# Mutations at the interface of a nanobody and a Ferrovibrio DUF6624 protein

The surface that this nanobody covers on its target, a DUF6624 domain-containing protein from Ferrovibrio, is largely helical. It combines a nonpolar patch of alanine, methionine and tryptophan with stretches rich in arginine, glutamate and glutamine.

Target sequence: MDQSLRQKLIGMVEDARRLRAVLAADGSLFQGYNEQLRNLHNTHAKTLADIVDAKGWPGRMLVGEDGAAAAWMIVQQAIGLPRFMRACLEVIEAAAAKGDVPRWQVALLTDRICWLEGRPQVYGTQFDWDANGELSPVPIADEATVDARRALADLIPLVDGIRQRRTEAKQNGESAPPANEAATRRRDFDDWAKAIGWRS

Starting binder sequence: EVQLLESGGGLVQPGGSLRLSCAASGRNLDRYIMAWFRQAPGKERELVSEIIGGVLLLYADSVKGRFTISRDNSKNTLYLQMNSLKPEDTAVYYCNALRDYLNPRSQYWGQGTLVTVSS

Backbone model:
Amino acid sequence: MDQSLRQKLIGMVEDARRLRAVLAADGSLFQGYNEQLRNLHNTHAKTLADIVDAKGWPGRMLVGEDGAAAAWMIVQQAIGLPRFMRACLEVIEAAAAKGDVPRWQVALLTDRICWLEGRPQVYGTQFDWDANGELSPVPIADEATVDARRALADLIPLVDGIRQRRTEAKQNGESAPPANEAATRRRDFDDWAKAIGWRS
Amino acid sequence: EVQLLESGGGLVQPGGSLRLSCAASGRNLDRYIMAWFRQAPGKERELVSEIIGGVLLLYADSVKGRFTISRDNSKNTLYLQMNSLKPEDTAVYYCNALRDYLNPRSQYWGQGTLVTVSS
């Protein structure tokens, strides 16, 4: 175990916690994705990139379970760095094959990349509002066999996942954007994804 | 539907201990970021502690070494063990579950439990 690297990763997430505490105190933490927090997430992603280049993926064997949880937090928030997030998926897949990373993390990251790229997802873990105003999985490749893939990734059956996500959304007061804004929101997301380098 | 219900608050002398519980009902919150917040009279709500992935435990500097966050997934319950309590720990303590920092609207709050530390 590399104790120094473990503490560095945990320290980065502690710095994010301190910023979130400041943003909670001024009320802005819960008003959308804060620019200061976004900048810190990008800085952490760049530091993680250096770590991965030098040491490989910092899984539980290298940095312990809490260090690995810190690395996972950093990479799943790295949506501003497409090339880095894509590269991380390959090393995380290799780590999961050795039992060093939970398989569900591979599934979530795979699908997040697919969704950001506008491609059908593999496991059905990413959701968006459909034309009927329902929260639904975005298109899934080879959907007839998705539950076999989900089981191998330690995910519950798709139908149960959909039910859970919809129940959660209703309880949190989440609702589809008004129909007259839905196309604009999808276009804005697509424009952002092109600008950042997720889509062409 | 998900509800978070805090318990374990009360009146305690300085140096004493309390254990707060937050029972979650309605769904399994395994992948949520679970947290305790507190709000003292006349002050803003502050983040006290978080547990990420069930294994990464984070604390505000003011409570580090005295408070311990934990989670029992079999009971779907979050705990905060508070030791060496001080008058400045007096506050209403809130349980929070957040799905994703990138979407802060996907979160749940409890109603709070009052902790009073006085001699």

All structures and binding effects described here are computed predictions, and none has been measured. Residues are numbered sequentially along each chain, without an antibody numbering scheme. Each candidate is made from the best design so far and compared with it.

## The CDR2 loop

Candidate 1 changes binder glycine 53, which has no steady contact with the target, to phenylalanine. This binder is predicted to bind far more strongly than the starting design and becomes the best design so far. Phe53 rests against target Trp72, Met73 and Trp104. The ring probably buries nonpolar surface that glycine leaves uncovered, outweighing the loss of a salt bridge between binder Arg27 and target Glu168.

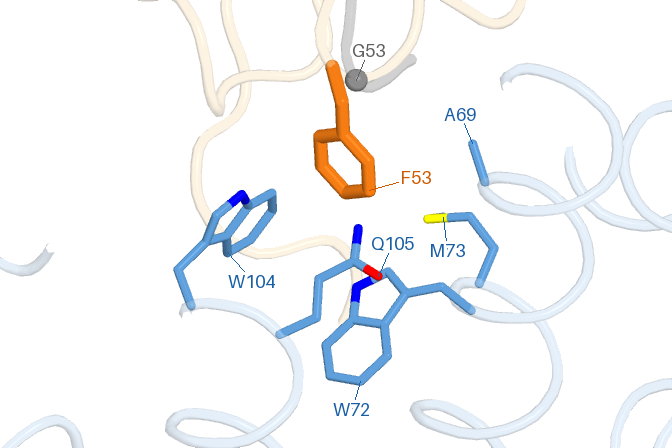
Glycine 53 to phenylalanine, with the old residue in gray, the new side chain in orange, and target Ala69, Trp72, Met73 and Trp104 in blue. Dashes in these pictures mark polar contacts in a single prediction; some don't hold up in repeat predictions, and the text doesn't count them.

## The polar stretch of CDR3

Candidate 2 changes binder asparagine 103, which only grazes target Glu174, to aspartate. Set against the best design so far, the variant is a weaker binder in the prediction. Asp103 forms a salt bridge with target Arg165, but binder Arg99 no longer lies against that arginine, and binder Tyr101 loses a backbone hydrogen bond to target Arg20. The new charge pair may not repay the rearrangement of this loop.

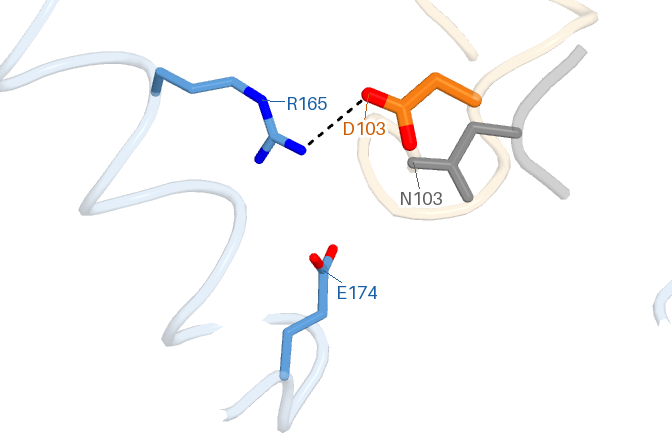
Asparagine 103 to aspartate, beside target Arg165 and Glu174.

Candidate 3 changes binder serine 106, in marginal contact with target Glu168, Asn172 and Glu174, to asparagine. This binder is expected to hold the target about as tightly as the best design so far, and the mutation is not kept. Asn106 also stays at the fringe, near target Arg165, Asn172 and Glu174. Exchanging small polar side chains there seems to matter little.

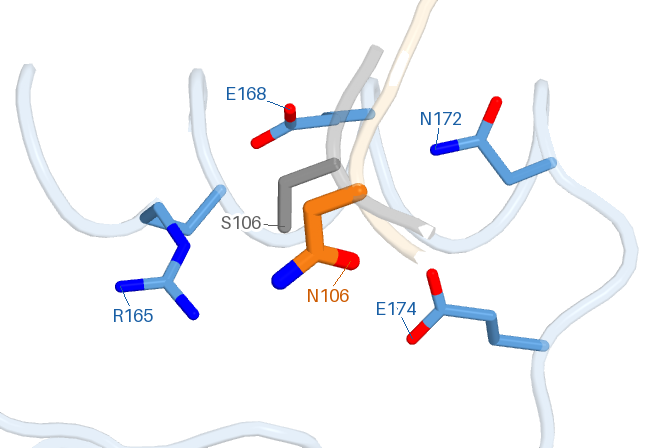
Serine 106 to asparagine, with target Arg165, Glu168, Asn172 and Glu174.

## Around the target's tryptophans

Candidate 4 changes binder arginine 31, in CDR1, to tyrosine. The arginine lies against target Trp104 and hydrogen-bonds to the backbone of target Asp154. Incorporating tyrosine is predicted to reduce affinity greatly. Tyr31 keeps the tryptophan contact but loses the hydrogen bond, which suggests that arginine's long reach and donor-rich tip supply something that packing alone cannot.

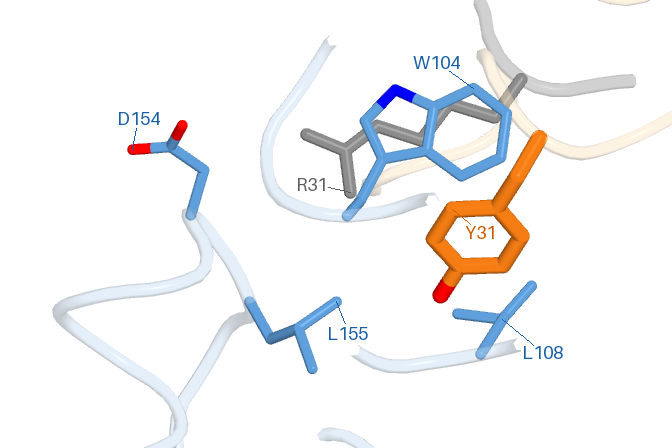
Arginine 31 to tyrosine, with target Trp104, Leu108, Asp154 and Leu155.

Candidate 5 changes binder phenylalanine 53, which covers target Trp72, Met73 and Trp104, to asparagine. Carrying this mutation, the modelled complex appears far less stable than that of the best design so far. Asn53 merely brushes target Ala69 and Trp72. Like glycine, it is probably too small to cover the patch, and its polar amide is a poor match for that surface.

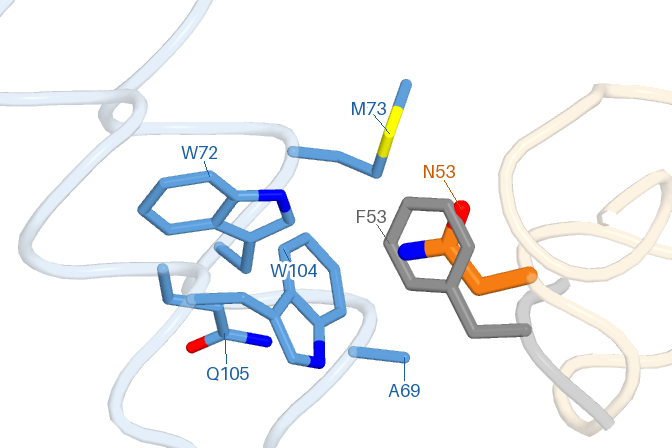
Phenylalanine 53 to asparagine, with target Ala69, Trp72, Met73 and Trp104.

Candidate 6 combines binder arginine 31 to isoleucine, tyrosine 32 to arginine, valine 55 to tyrosine and glutamine 107 to threonine. Arg31 engages target Trp104 and Asp154, and Val55 sits against target Glu65. Tyr32 and Gln107 lightly touch target Glu168 and Asn172, respectively. If these mutations were made, binding would be expected to suffer severely. The binder cannot be placed reliably on the target. Losing the Arg31 hydrogen bond may contribute, as in candidate 4, but the mutations cannot be separated.

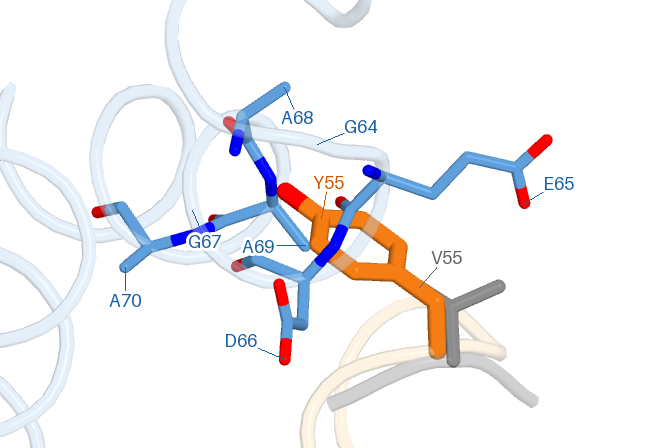
Valine 55 to tyrosine, overlaid on the earlier design's pose, with target Gly64 through Ala70.

## The helix bearing target Arg165 and Glu168

Candidate 7 changes binder arginine 99, in CDR3, to glutamate. The arginine forms a salt bridge with target Glu168 and lies against target Arg165 despite their like charges. This binder is predicted to bind far more weakly than the best design so far. Glu99 scarcely reaches target Arg165, and binder Arg105 loses its backbone hydrogen bond to target Asn172. The reversal probably turns attraction to target Glu168 into repulsion, which a restored salt bridge from binder Arg27 does not offset.

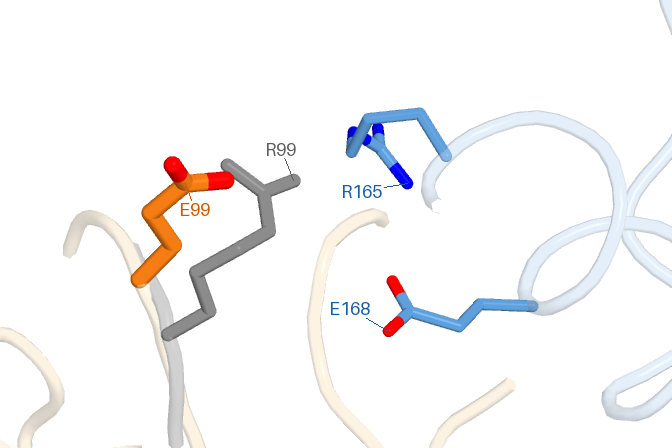
Arginine 99 to glutamate, with target Arg165 and Glu168.

Candidate 8 changes binder tyrosine 108, which rests on target Glu168 and Gln171 at the end of CDR3, to aspartate. Set against the best design so far, the variant is computed to be a much weaker binder. Its position on the target is uncertain, so new contacts cannot be assigned. Replacing a broad ring with a negative charge near target Glu168 is a plausible cause.

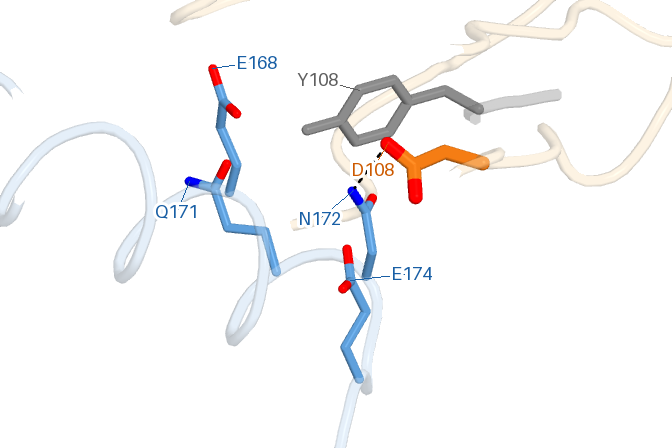
Tyrosine 108 to aspartate, with target Glu168, Gln171, Asn172 and Glu174.

## The surface around target Arg17 and Met73

Candidate 9 combines binder arginine 27 to serine, valine 55 to leucine, tyrosine 59 to arginine and tyrosine 101 to leucine. Arg27 contacts target Gln164, Val55 contacts target Glu65, and Tyr59 grazes target Glu14. Tyr101 lies among target Arg17, Arg20, Met73 and Gln77, with hydrogen bonds to target Arg20 and His41. With these mutations, the binder is predicted to hold the target far more loosely. No dependable binding geometry emerges, and the loss cannot be traced to one position.

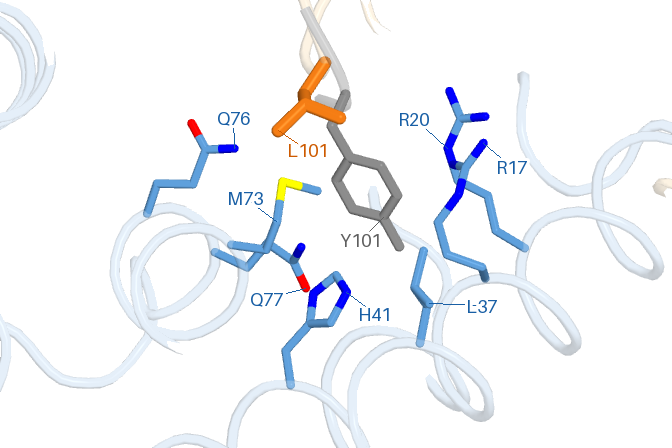
Tyrosine 101 to leucine, overlaid on the earlier design's pose, with target Arg17, Arg20, His41, Met73 and Gln77.

Candidate 10 changes binder glutamate 50, in CDR2, to isoleucine. The glutamate lies against target Arg17 and forms a salt bridge with it. Incorporating isoleucine is expected to reduce affinity sharply. The model gives no trustworthy placement, but a nonpolar side chain would presumably deprive that arginine of its countercharge.

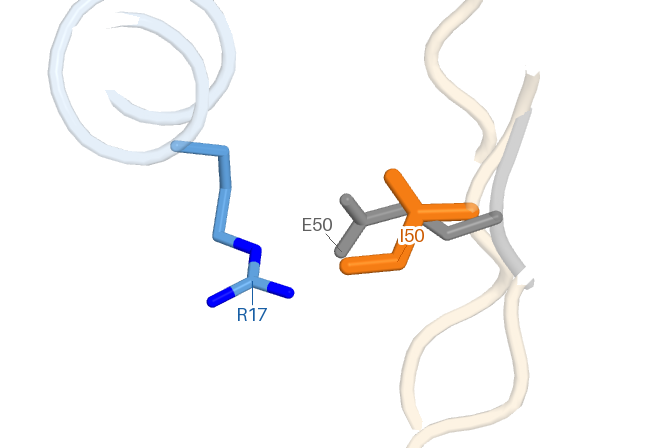
Glutamate 50 to isoleucine, overlaid on the earlier design's pose, with target Arg17.

Candidate 11 changes binder isoleucine 52, a CDR2 residue touching target Met73, to phenylalanine. With this mutation, the modelled complex appears less stable than that of the best design so far. Phe52 touches the same methionine, so the contacts do not explain the decline. The larger ring may fit the available space less well.

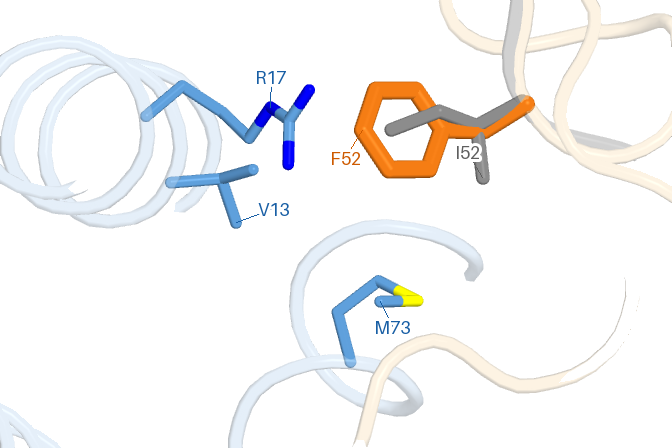
Isoleucine 52 to phenylalanine, with target Val13, Arg17 and Met73.

## CDR3 near target Asn172

Candidate 12 combines binder leucine 57 to lysine, arginine 99 to glutamine, asparagine 103 to aspartate and arginine 105 to glycine. Leu57 has no lasting target contact, while Arg99 engages target Arg165 and Glu168. Asn103 grazes target Glu174, and Arg105 makes a backbone hydrogen bond to target Asn172. If these mutations were made, predicted binding would be essentially unchanged, and the set is not carried forward.

Lys57 makes no steady contact either, and Gln99 only brushes target Glu168. Asp103 pairs with target Arg165, and Gly105 keeps the backbone bond, which needs no side chain. New salt bridges, including binder Arg27 with target Glu168 and binder Glu50 with target Arg20, may balance the one lost at position 99.

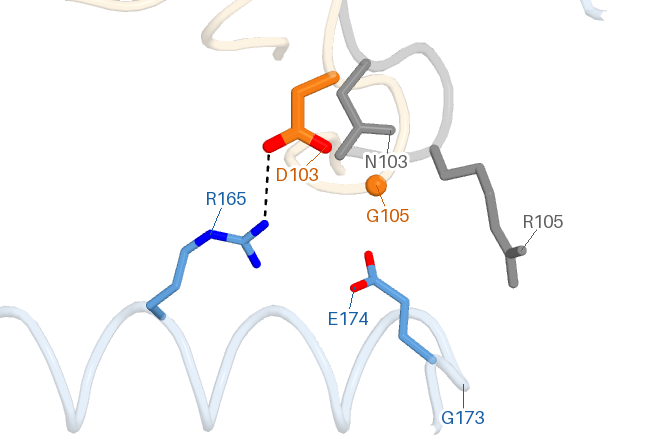
Arginine 105 to glycine and asparagine 103 to aspartate, with target Arg165, Gly173 and Glu174.

Candidate 13 changes binder tyrosine 108, which lies over target Glu168 and Gln171, to serine. This binder is computed to bind more weakly than the best design so far. Ser108 makes a backbone hydrogen bond to target Asn172, but the ring's packing is gone, and binder Phe53 loses contact with target Trp104. Together with candidate 8, this suggests that the ring helps seat the binder and that a negative charge adds a further penalty.

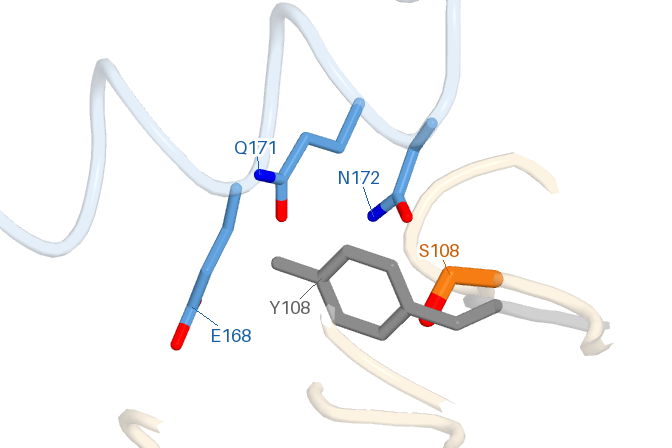
Tyrosine 108 to serine, with target Glu168, Gln171 and Asn172.

## The face formed by CDR2 and CDR3

Candidate 14 changes binder tyrosine 59, a CDR2 residue in faint contact with target Glu14, to methionine. Compared with the best design so far, the variant is predicted to be a far weaker binder. It has no well-defined placement, and so slight a contact does not explain the loss. The tyrosine may instead support the nanobody's own structure.

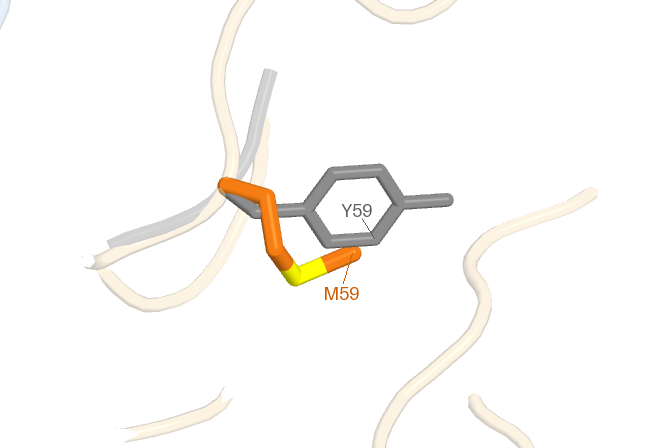
Tyrosine 59 to methionine, overlaid on the earlier design's pose, with no target residue close enough to be drawn.

Candidate 15 combines binder leucine 56 to proline, leucine 98 to isoleucine, arginine 99 to glutamate and leucine 102 to alanine. Leu56 nestles among target Ile10, Asp66, Ala69 and Ala70, and Arg99 pairs with target Glu168. Leu98 skims target Arg17 and Arg20, and Leu102 skims target Gln76 and Arg112. This binder is expected to hold the target much more loosely. Its bound arrangement is unresolved. Glu99 alone is very costly in candidate 7, and proline may also distort CDR2, although its share is unknown.

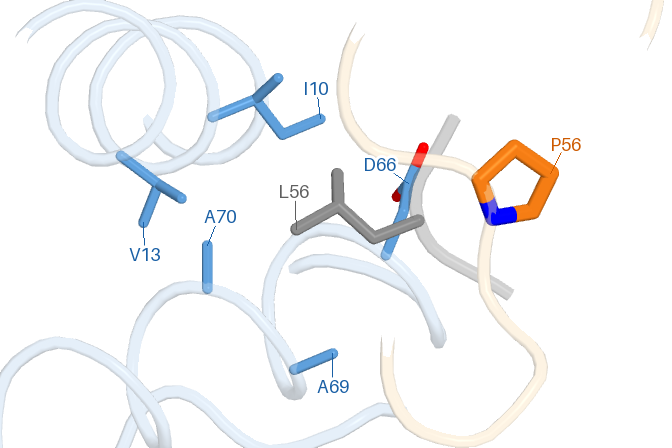
Leucine 56 to proline, with target Ile10, Val13, Asp66, Ala69 and Ala70.

Candidate 16 combines binder leucine 58 to tyrosine, tyrosine 101 to glutamine, asparagine 103 to aspartate and arginine 105 to glycine. Leu58 rests on target Glu14 and Arg17, and Tyr101 contacts target Arg17, Arg20, His41, Met73 and Gln77. Asn103 grazes target Glu174, and Arg105 has a backbone bond to target Asn172. Incorporating these mutations is predicted to boost affinity greatly, and this candidate becomes the best design so far.

Tyr58 keeps the leucine's partners and also reaches target Arg18, while Gln101 retains only target Met73. Asp103 forms a salt bridge with target Arg165, and the Gly105 backbone bonds to both that arginine and target Asn172. Binder Phe53 and Leu56 gain contact with target Ala69 and Val13, respectively. Asp103 and Gly105 bring no net gain in the setting of candidate 12, so the improvement may depend on Tyr58, Gln101 or the retained Arg99. No single mutation can be credited.

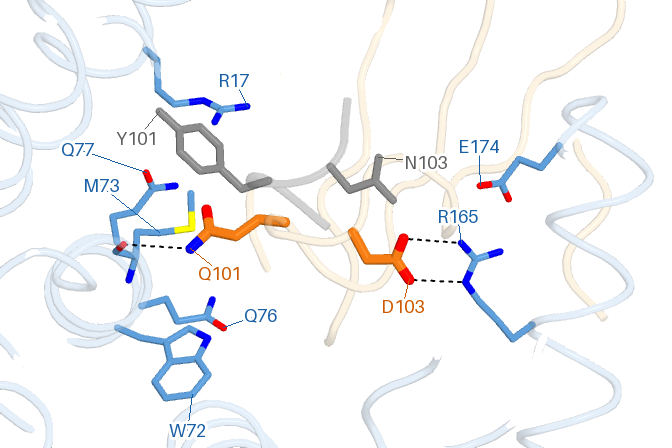
Tyrosine 101 to glutamine and asparagine 103 to aspartate, with target Arg17, Met73, Gln77, Arg165 and Glu174.

Candidate 17 changes binder aspartate 100, a CDR3 residue in a salt bridge with target Arg112, to glutamine. Carrying this mutation, the modelled complex appears far less stable than that of the best design so far. Gln100 hydrogen-bonds to target Gln76 instead, and binder Ile33 and Gln101 lose contact with target Met73. The charge pair probably anchors the loop and supports the neighbouring packing in a way that a neutral amide cannot.

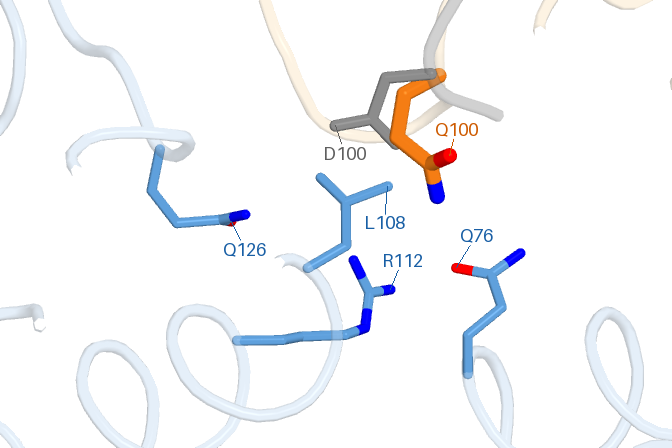
Aspartate 100 to glutamine, with target Gln76, Leu108, Arg112 and Gln126.

## The whole interface

The best design overall is candidate 16, which is predicted to bind far more strongly than the starting design, with a confidently modelled interface. It carries glycine 53 to phenylalanine, leucine 58 to tyrosine, tyrosine 101 to glutamine, asparagine 103 to aspartate and arginine 105 to glycine.

Final binder sequence: EVQLLESGGGLVQPGGSLRLSCAASGRNLDRYIMAWFRQAPGKERELVSEIIFGVLLYYADSVKGRFTISRDNSKNTLYLQMNSLKPEDTAVYYCNALRDQLDPGSQYWGQGTLVTVSS

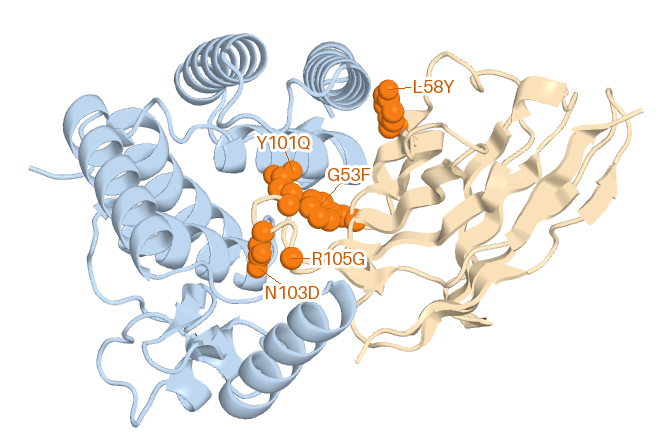
The final complex, with the target in pale blue, the binder in pale orange and the side chains that differ from the start as orange spheres.

The predictions favor a binder that covers the target's nonpolar patch and pairs with the charges around it. Binder position 53 calls for a large nonpolar ring against target Trp72, Met73 and Trp104, while neighbouring position 52 does better with isoleucine than phenylalanine. Acidic side chains are favored at binder positions 50 and 100, facing target Arg17 and Arg112. Arginine is favored at binder positions 31 and 99, reaching the target's Asp154 backbone and Glu168. Tyrosine is favored at binder position 108, over target Glu168 and Gln171, and at position 59 for less evident reasons.

Binder Tyr58, Gln101, Asp103 and Gly105 are supported only as a set, and Asp103 alone lowers predicted affinity despite its salt bridge. The predictions argue against a negative charge at binder position 99 or 108, a small or polar residue at 53, loss of the ring at 59 or 108, and removal of the charge at 31, 50 or 100.